# Designing a minibinder for a bacterial DUF5675 domain-containing protein

Target sequence: MSWNFIHVVRRTFQSDDNWGEMFIQNTQGQWEKLCFTYELPWDTFSSGPHTGKSKNNHSRVKIGDYNVKPRADGPKGWRLELQNTGHRSNIQIHRAHKSMFIQGCMLPVSFNNLSTNALNKGDPLIQIQSTTLMTKIKNRYDLLKTGKTGDATLTISATLPAKVNIPGANKYA

Starting binder: MSEEELFKHADKIPQVMEDTLEYFRKHGYEKAKEFLREKVEELKEKYGLTDEQFSFILNELLEILQEVYEAQ

Folding the sequences together gives this model.
Amino acid sequence: MSWNFIHVVRRTFQSDDNWGEMFIQNTQGQWEKLCFTYELPWDTFSSGPHTGKSKNNHSRVKIGDYNVKPRADGPKGWRLELQNTGHRSNIQIHRAHKSMFIQGCMLPVSFNNLSTNALNKGDPLIQIQSTTLMTKIKNRYDLLKTGKTGDATLTISATLPAKVNIPGANKYA
Amino acid sequence: MSEEELFKHADKIPQVMEDTLEYFRKHGYEKAKEFLREKVEELKEKYGLTDEQFSFILNELLEILQEVYEAQ
């Protein structure tokens, strides 16, 4: 059994830095726009046992539905780890930070023009805002988890989910 | 700065929120709002945040507090 929690709508499919929109469930079962996301591009293996599949450590994961589980161990702090990612591992929604490998994770951010170079420079604004957004995700998770069983879910798509309410669509625009 | 020290700075926002929720449980919603503002003001001074950055953090954390309060 699972429950809807986060939906990421991918907006770009470029060979470098990519952004999307992150929506989160509220207590009324509606989707609210929370922020933007940063992801690495789609890239695939050209040889080996995973030819044609997303490249470990270098690629966003495929579109689809994923169960997610919280983790809080280590210096990344509280984050959500995607389950059942096949040949991919440690794919997470975690804060943007210069000391953290992106490696196909999804980073909540307040703007849609983040580059890997800006991340590597360690801009305090990027890191503080992303940490604030992860704090919001954690507290909404704790609030919504009450009375639910099974895992929260993340949907990754190229289109908005059906029957969504998108209040505050330009909250950070 | 070491990697551990860098992560300590990045962890302060979640800690402020946890402390605010504990303060809320002890002293009520209105006092918890005052507490949260004071703690975010401390962050502003420590990191040299602009007024816009301060408002971003404060408003987002106030929304968390309000959601918790309304769910009581």
């Amino acid at each position: 059994m699972s429950w809807n929690f986060i939906h990421v709508v991918r907006r770009t499919f470029q060979s470098d830095d990519n952004w999307g929109e992150m929506f989160i469930q509220n207590t009324q079962g509606q989707w609210e726009k929370l922020c933007f996301t940063y992801e690495l591009p789609w890239d695939t293996f050209s040889s080996g046992p995973h030819t044609g599949k997303s490249k470990n450590n270098h690629s966003r994961v495929k579109i689809g539905d994923y169960n997610v589980k919280p983790r809080a161990d280590g210096p990344k702090g509280w984050r959500l780890e995607l389950q059942n990612t096949g040949h991919r591992s440690n794919i997470q929604i975690h804060r943007a930070h210069k000391s953290m490998f992106i490696q196909g994770c999804m980073l909540p951010v307040s703007f849609n023009n983040l580059s890997t170079n800006a991340l590597n420079k360690g801009d305090p604004l990027i890191q503080i805002q992303s940490t604030t957004l992860m704090t919001k995700i954690k507290n909404r998770y704790d609030l919504l988890k009450t009375g639910k069983t099974g895992d929260a879910t993340l949907t990754i798509s190229a289109t908005l989910p059906a029957k969504v309410n998108i209040p505050g669509a330009n909250k950070y625009a | 700065m070491s990697e551990e020290e860098l992560f300590k700075h990045a962890d302060k926002i979640p800690q402020v929120m946890e402390d605010t929720l504990e303060y809320f449980r002890k002293h009520g919603y209105e006092k918890a709002k005052e507490f949260l503002r004071e703690k975010v003001e401390e962050l502003k001074e420590k990191y040299g945040l602009t007024d816009e950055q301060f408002s971003f953090i404060l408003n987002e954390l106030l929304e968390i507090l309000q959601e918790v309060y309304e769910a009581q």

Every structure and binding effect described here is predicted by computation, not measured.

## The helix 1 face

In binder helix 1, Phe7 rests on target His97 and Met17 on target Thr135, while Leu6 has no lasting contact. Would you expect Leu6Arg+Phe7Ile+Met17Asn to push affinity up or down?

Result: Far down, by prediction, with no reliable bound structure. Losing an aromatic ring and a nonpolar side chain may weaken the packing, but the three mutations cannot be judged separately.

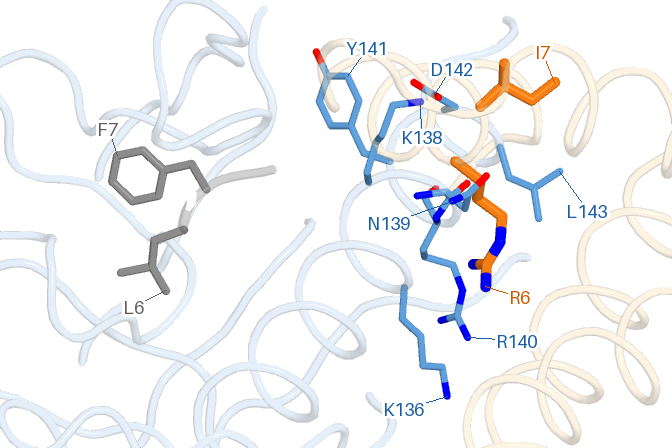
Phe7Ile+Leu6Arg laid onto the parent's pose, with old side chains gray, new ones orange and target residues, including Lys136, Asn139 and Arg140, blue. Only one of the repeated predictions is pictured each time, with dashes for its possible hydrogen bonds; a bond that most other predictions lack is treated as absent in the text.

Binder Ile13, in helix 1, lies against target Ile128 and Thr132. Up, down or flat: predicted binding after Ile13Met?

Result: Sharply down, and the binder finds no convincing placement. Both residues are hydrophobic, so shape may be what matters: isoleucine is compact and branched, methionine long and flexible.

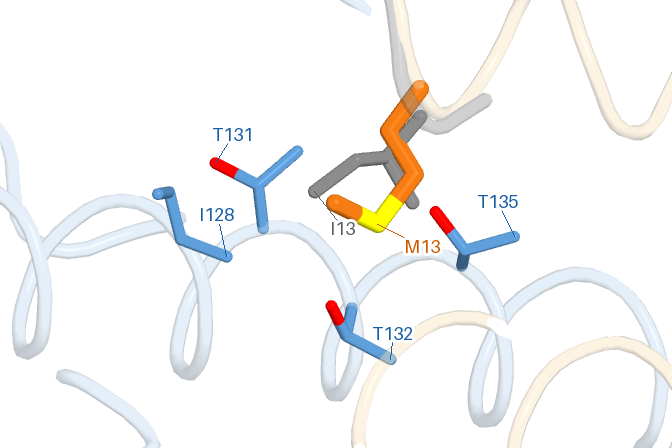
Ile13Met beside target Ile128, Thr131, Thr132 and Thr135.

Next door, binder Pro14 touches target Thr131. After Pro14Thr, how well is the binder expected to bind?

Result: Probably less well than before. Thr14 hydrogen-bonds to target Thr135 and touches Lys138, and binder Glu4 and Phe7 gain contacts. However, binder Asp11 loses its salt bridge to target Arg95, and Ile13 leaves target Thr132. Removing the rigid proline may shift the helix, costing more than it gains.

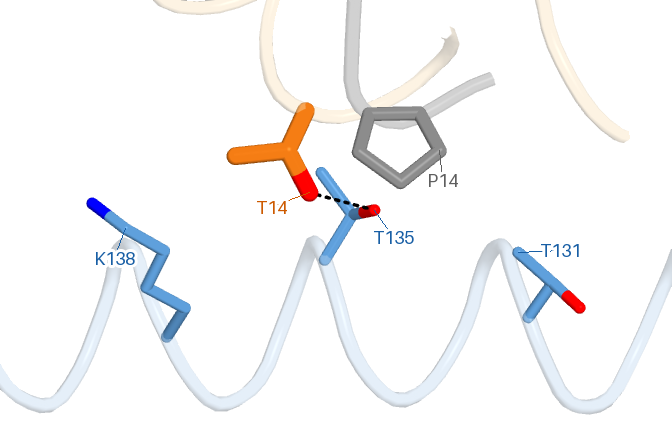
Pro14Thr with target Thr131, Thr135 and Lys138.

Binder Ala10, also in helix 1, only grazes target Arg95 and Thr131. What does Ala10Gln do to predicted affinity?

Result: Raises it. Gln10 reaches target Gln127 and Thr131, and binder Ile13 also settles against Thr131. The longer side chain probably fills a gap, with an amide suited to these polar neighbors. This variant becomes the parent sequence, on which further mutations are made.

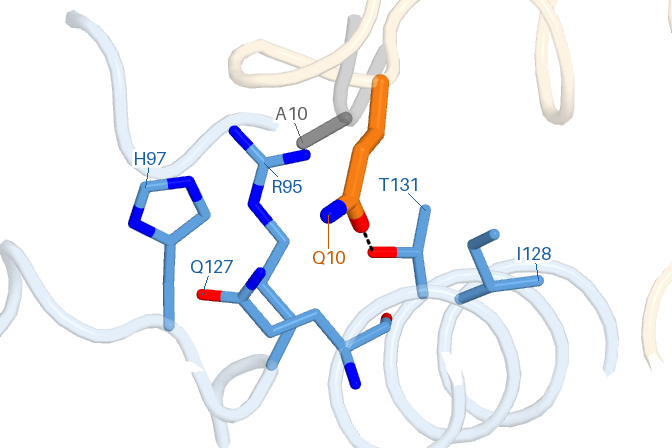
Ala10Gln among target Arg95, His97, Gln127, Ile128 and Thr131.

## Where helices 1 and 3 meet the target

Binder Ile13 now touches target Thr131 and Thr132. In binder helix 3, Glu60 touches target Thr132, pairs with Lys136 and Lys171, and hydrogen-bonds to Tyr172. Binder Glu67 pairs with target Arg140 but sits near the like-charged Glu32. In your view, does Ile13Phe+Glu60Leu+Glu67Met move affinity up or down?

Result: Well down in the prediction, which yields no trustworthy complex. Position 13 is a suspect, given the outcome with methionine, but removing acids that face a basic patch could also contribute.

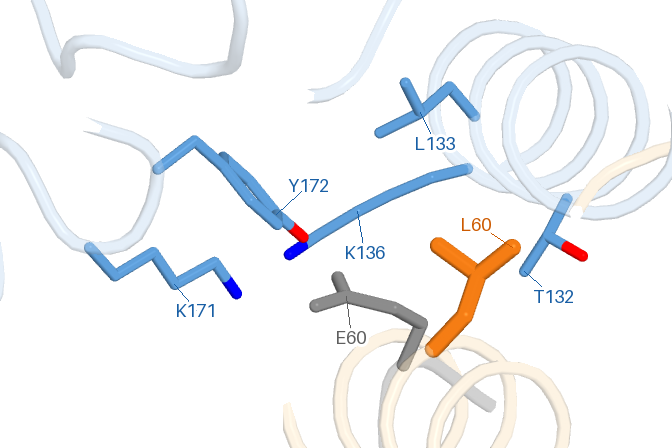
Glu60Leu laid onto the parent's pose, near target Thr132, Lys136, Lys171 and Tyr172.

Binder Glu3, in helix 1, makes no regular contact. In helix 3, Glu52 touches target Leu125, and Glu60 holds the target lysines, Thr132 and Tyr172. Up, down or flat: computed binding after Glu3Asp+Glu52Arg+Glu60Val?

Result: Up. Asp3 forms a salt bridge with target Lys98, Arg52 stays on Leu125, and Val60 nestles against Thr132, Lys136 and Tyr172. Binder Glu63 now hydrogen-bonds to target Tyr172, and Glu67 also pairs with Lys136. Nearby acids thus seem to cover the polar duties while valine supplies packing, though no single mutation can claim the gain. All three enter the parent sequence.

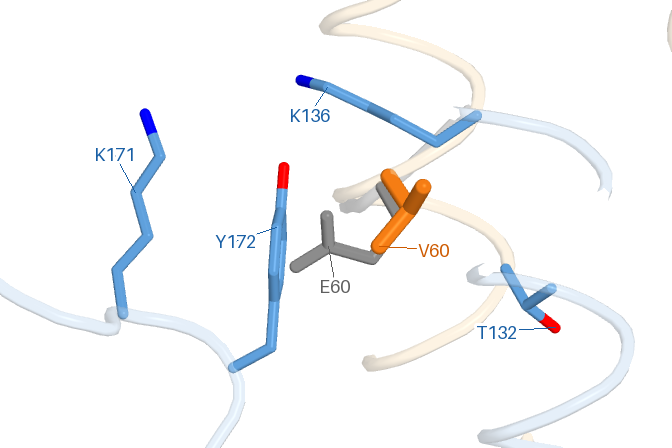
Glu60Val with target Thr132, Lys136, Lys171 and Tyr172.

Binder Leu6 now sits on target Pro124 and Ile128. In helix 3, Leu61 brushes target Thr132 and Thr135, and Gln66 has no stable partner. After Leu6Met+Leu61Asn+Gln66Arg, how well should the binder bind?

Result: Probably much less well, as no dependable binding position emerges. Polar asparagine at position 61 might disturb packing within the binder or against the target, but that mutation is not tested alone.

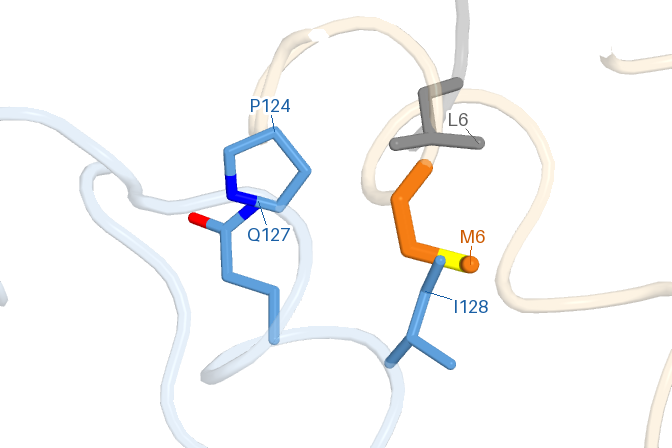
Leu6Met laid onto the parent's pose, near target Pro124, Gln127 and Ile128.

Binder Ser2, in the opening loop, and Glu41, in helix 2, stay clear of the target, while Leu6 touches target Pro124 and Ile128. Pardon the simple question, but what does Ser2Thr+Leu6Met+Glu41Arg do to modelled affinity?

Result: Leaves it about where it is, so the parent sequence stays. Thr2 and Arg41 remain unengaged, Met6 keeps only target Pro124, and binder Gln10 loses a hydrogen bond to target Thr131. Methionine appears tolerable here, which points to position 61 or 66 as the previous variant's problem.

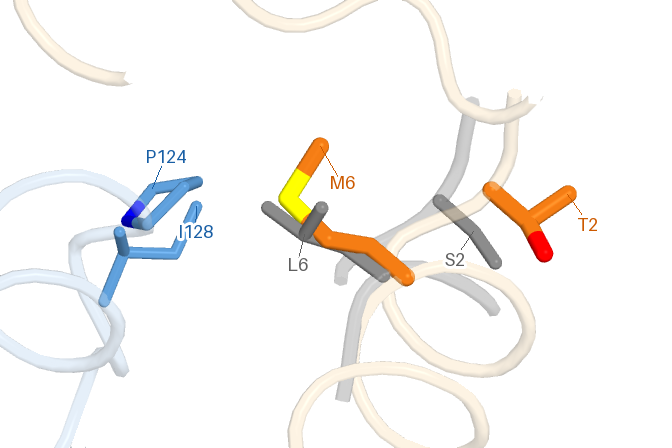
Leu6Met+Ser2Thr with target Pro124 and Ile128.

Binder Glu18, in helix 1, forms a salt bridge with target Lys138 but lies close to the acidic Asp142. Do you think Glu18Ser pushes affinity up or down?

Result: Neither direction, the prediction suggests. Ser18 makes no sustained contact, so the lost attraction and the relieved repulsion may roughly cancel. The parent sequence keeps Glu18.

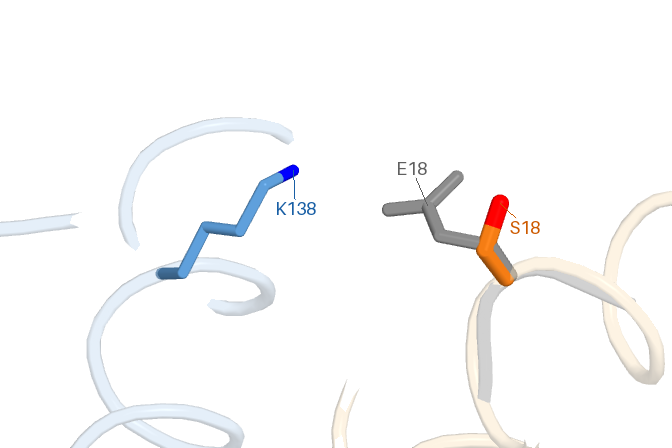
Glu18Ser and target Lys138.

Along binder helix 3, Ile57 presses on target Ile128, Glu63 engages target Lys136, Lys171 and Tyr172, and Glu67 pairs with target Lys136 and Arg140 near Glu32. Up, down or flat: predicted binding after Ile57Asn+Glu63Val+Glu67Trp?

Result: Steeply down, without a credible docked structure. The variant puts a polar group at a hydrophobic contact and nonpolar groups opposite positive charges. Either mismatch could be responsible.

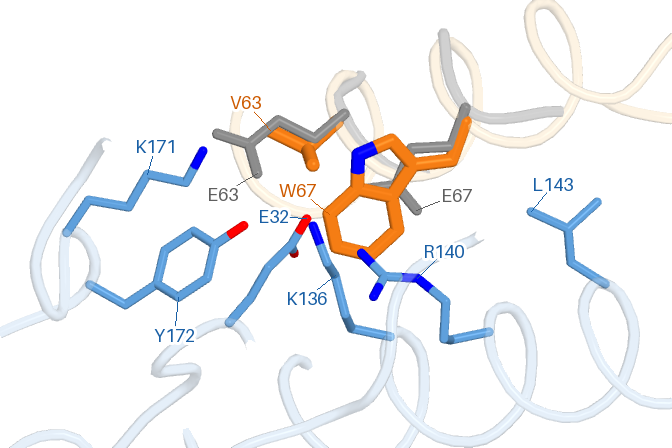
Glu67Trp+Glu63Val laid onto the parent's pose, near target Lys136, Arg140, Lys171 and Tyr172.

Binder Gln10 touches target Gln127 and hydrogen-bonds to Thr131, binder Asp11 pairs with target Arg95, and binder Leu61 skims target Thr132 and Thr135. After Gln10His+Asp11Gln+Leu61Ile, how well is the binder predicted to bind?

Result: Probably far less well. His10 touches target Arg95, Gln127, Ile128 and Thr131, and moves its hydrogen bond to Arg95, while Gln11 and Ile61 lose hold of the target. The missing salt bridge is a plausible cause, since it also disappears with Pro14Thr, but the other mutations may share the blame.

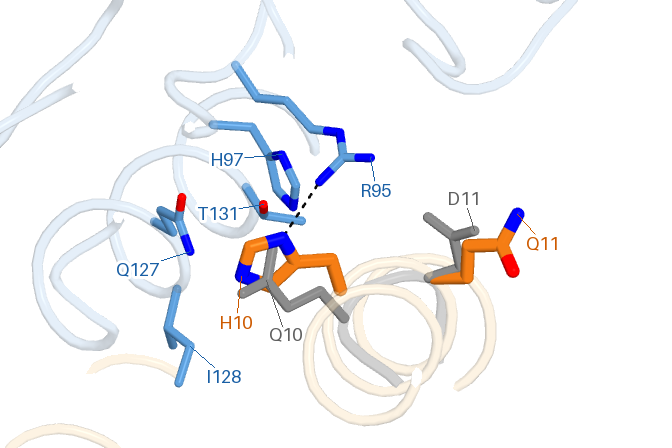
Gln10His+Asp11Gln with target Arg95, Gln127, Ile128 and Thr131.

## Helix 2 and the helices beside it

Binder Glu38 sits in helix 2, out of contact with the target. What does Glu38Arg do to computed affinity?

Result: Leaves it essentially alone. Arg38 finds no partner either, so the reversed charge probably goes unfelt at the interface. The mutation is not kept.

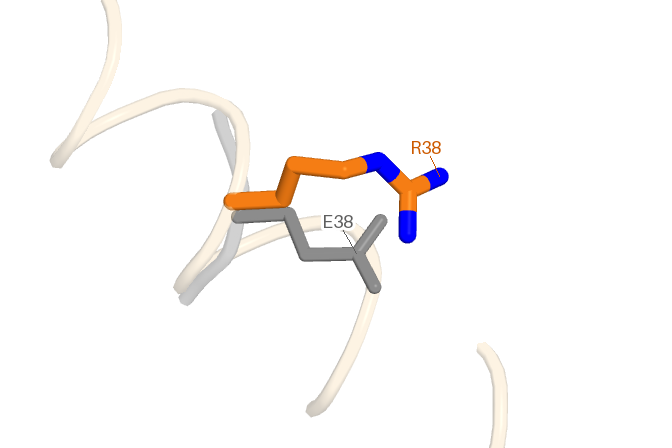
Glu38Arg, with no target residue close enough to be drawn.

Binder Leu6 rests on target Pro124 and Ile128, whereas His9 in helix 1 and Lys46 in helix 2 make no persistent contact. Which way would you say Leu6Met+His9Leu+Lys46Arg pushes affinity?

Result: Up, according to the prediction. Leu9 lands on target Ile128, Met6 extends its reach to His97 and Gln127, and Arg46 stays unengaged. Binder Asp3 trades its target Lys98 salt bridge for a backbone hydrogen bond to His97. Binder Gln10 leaves target Gln127 and gains a backbone hydrogen bond to Arg95, while Ile13 lets go of target Thr132.

Better hydrophobic cover of Ile128 is a likely explanation. Leu6Met brings no gain in other company, so Leu9 may be important, perhaps in concert with Met6. All three mutations join the parent sequence.

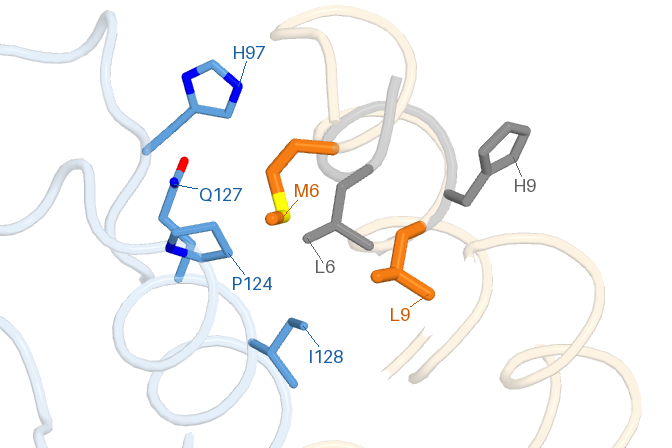
Leu6Met+His9Leu with target His97, Pro124, Gln127 and Ile128.

## Around target Asn139 and His97

Binder Ile64, in helix 3, lies across target Thr135, Lys136 and Asn139. Up, down or flat: modelled binding after Ile64Ala?

Result: Flat. Ala64 retains only target Asn139, adding a backbone hydrogen bond to it, and binder Leu61 now packs against target Thr132. These adjustments may offset the lost bulk. The parent sequence is unchanged.

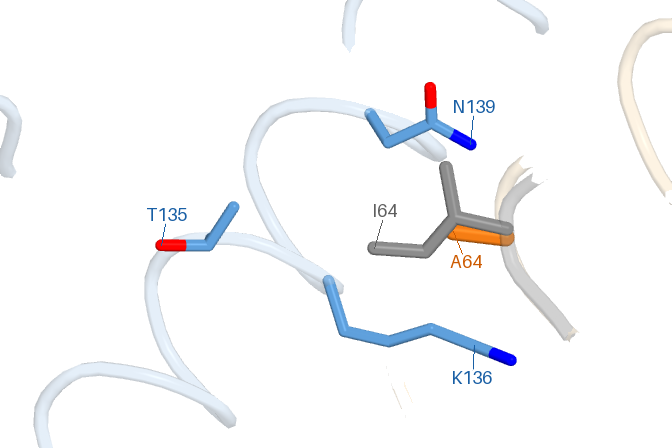
Ile64Ala beside target Thr135, Lys136 and Asn139.

Binder Phe7 leans on His97 and Met100 in a target loop. After Phe7Tyr, how well is the binder expected to bind?

Result: Probably about as well as before. Tyr7 keeps both contacts and adds target Pro75. The shared ring seems to do the work, with no hydrogen bond appearing for the hydroxyl. Phe7 stays.

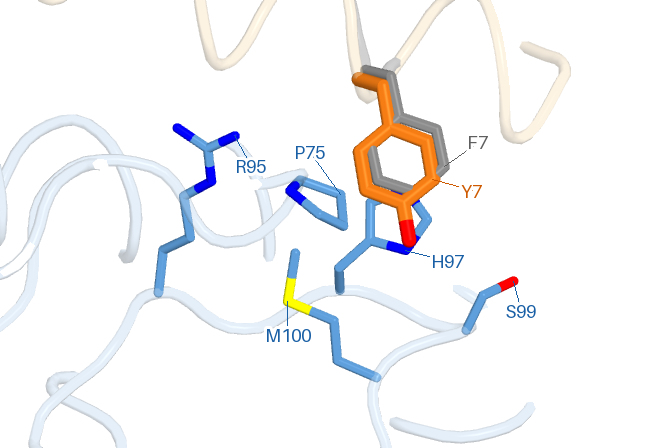
Phe7Tyr with target Pro75, His97 and Met100.

Binder Leu9 covers target Ile128, Glu63 binds target Lys136, Lys171 and Tyr172, and Ile64 touches target Thr135, Lys136 and Asn139. What does Leu9Lys+Glu63Ala+Ile64Met do to predicted affinity?

Result: Reduces it greatly. Lys9 scarcely reaches target Ile128, Ala63 loses its partners, and binder Asp3 and Met6 slip off target His97, though Asp3 regains Lys98. Met64 preserves the contacts of isoleucine, so positions 9 and 63 are the likelier culprits.

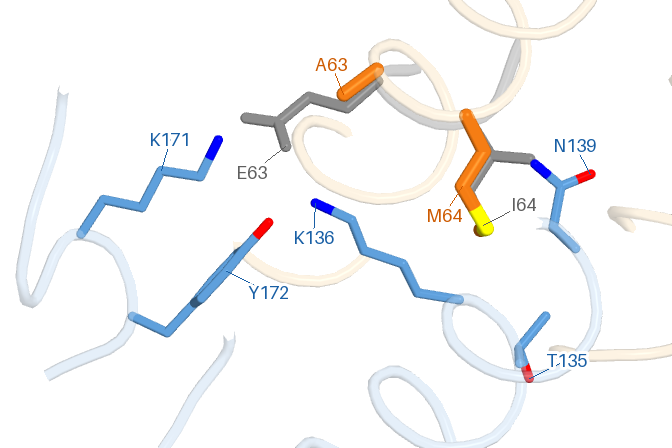
Ile64Met+Glu63Ala with target Thr135, Lys136, Asn139, Lys171 and Tyr172.

## The interface as a whole

The best design carries Glu3Asp+Leu6Met+His9Leu+Ala10Gln+Lys46Arg+Glu52Arg+Glu60Val. It is predicted to bind far better than the starting binder, with a confidently modelled interface.

Final binder: MSDEEMFKLQDKIPQVMEDTLEYFRKHGYEKAKEFLREKVEELKERYGLTDRQFSFILNVLLEILQEVYEAQ

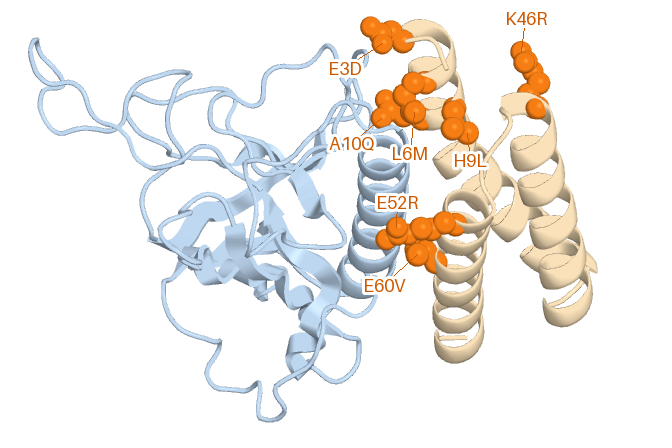
The whole final complex, with the target pale blue, the binder pale orange and side chains that differ from the start as orange spheres.

The predictions favor a binder that grips the target helix running from Pro124 to Leu143 with its own helices 1 and 3. Target Ile128 suits hydrophobic neighbors, here binder Met6, Leu9 and Ile57. Binder Ile13 and Val60 offer compact, branched side chains to target Thr131 and Thr132, and binder Phe56, never varied, lies against target Leu133 and Tyr172.

Around this core, the models prefer matched polar groups. Binder Gln10, the clearest individual gain, hydrogen-bonds to target Thr131 and the nearby loop. Acids at binder positions 11, 63 and 67 face target Arg95, Lys136, Lys171 and Arg140. Either phenylalanine or tyrosine serves at binder position 7, and positions 18, 38 and 64 tolerate the substitutions tried.

The predictions argue against methionine at binder position 13 and threonine in place of Pro14. With less certainty, because these mutations come in groups, they also discourage removing those three acids, replacing Leu61, or putting polar side chains at positions 9 and 57, opposite target Ile128.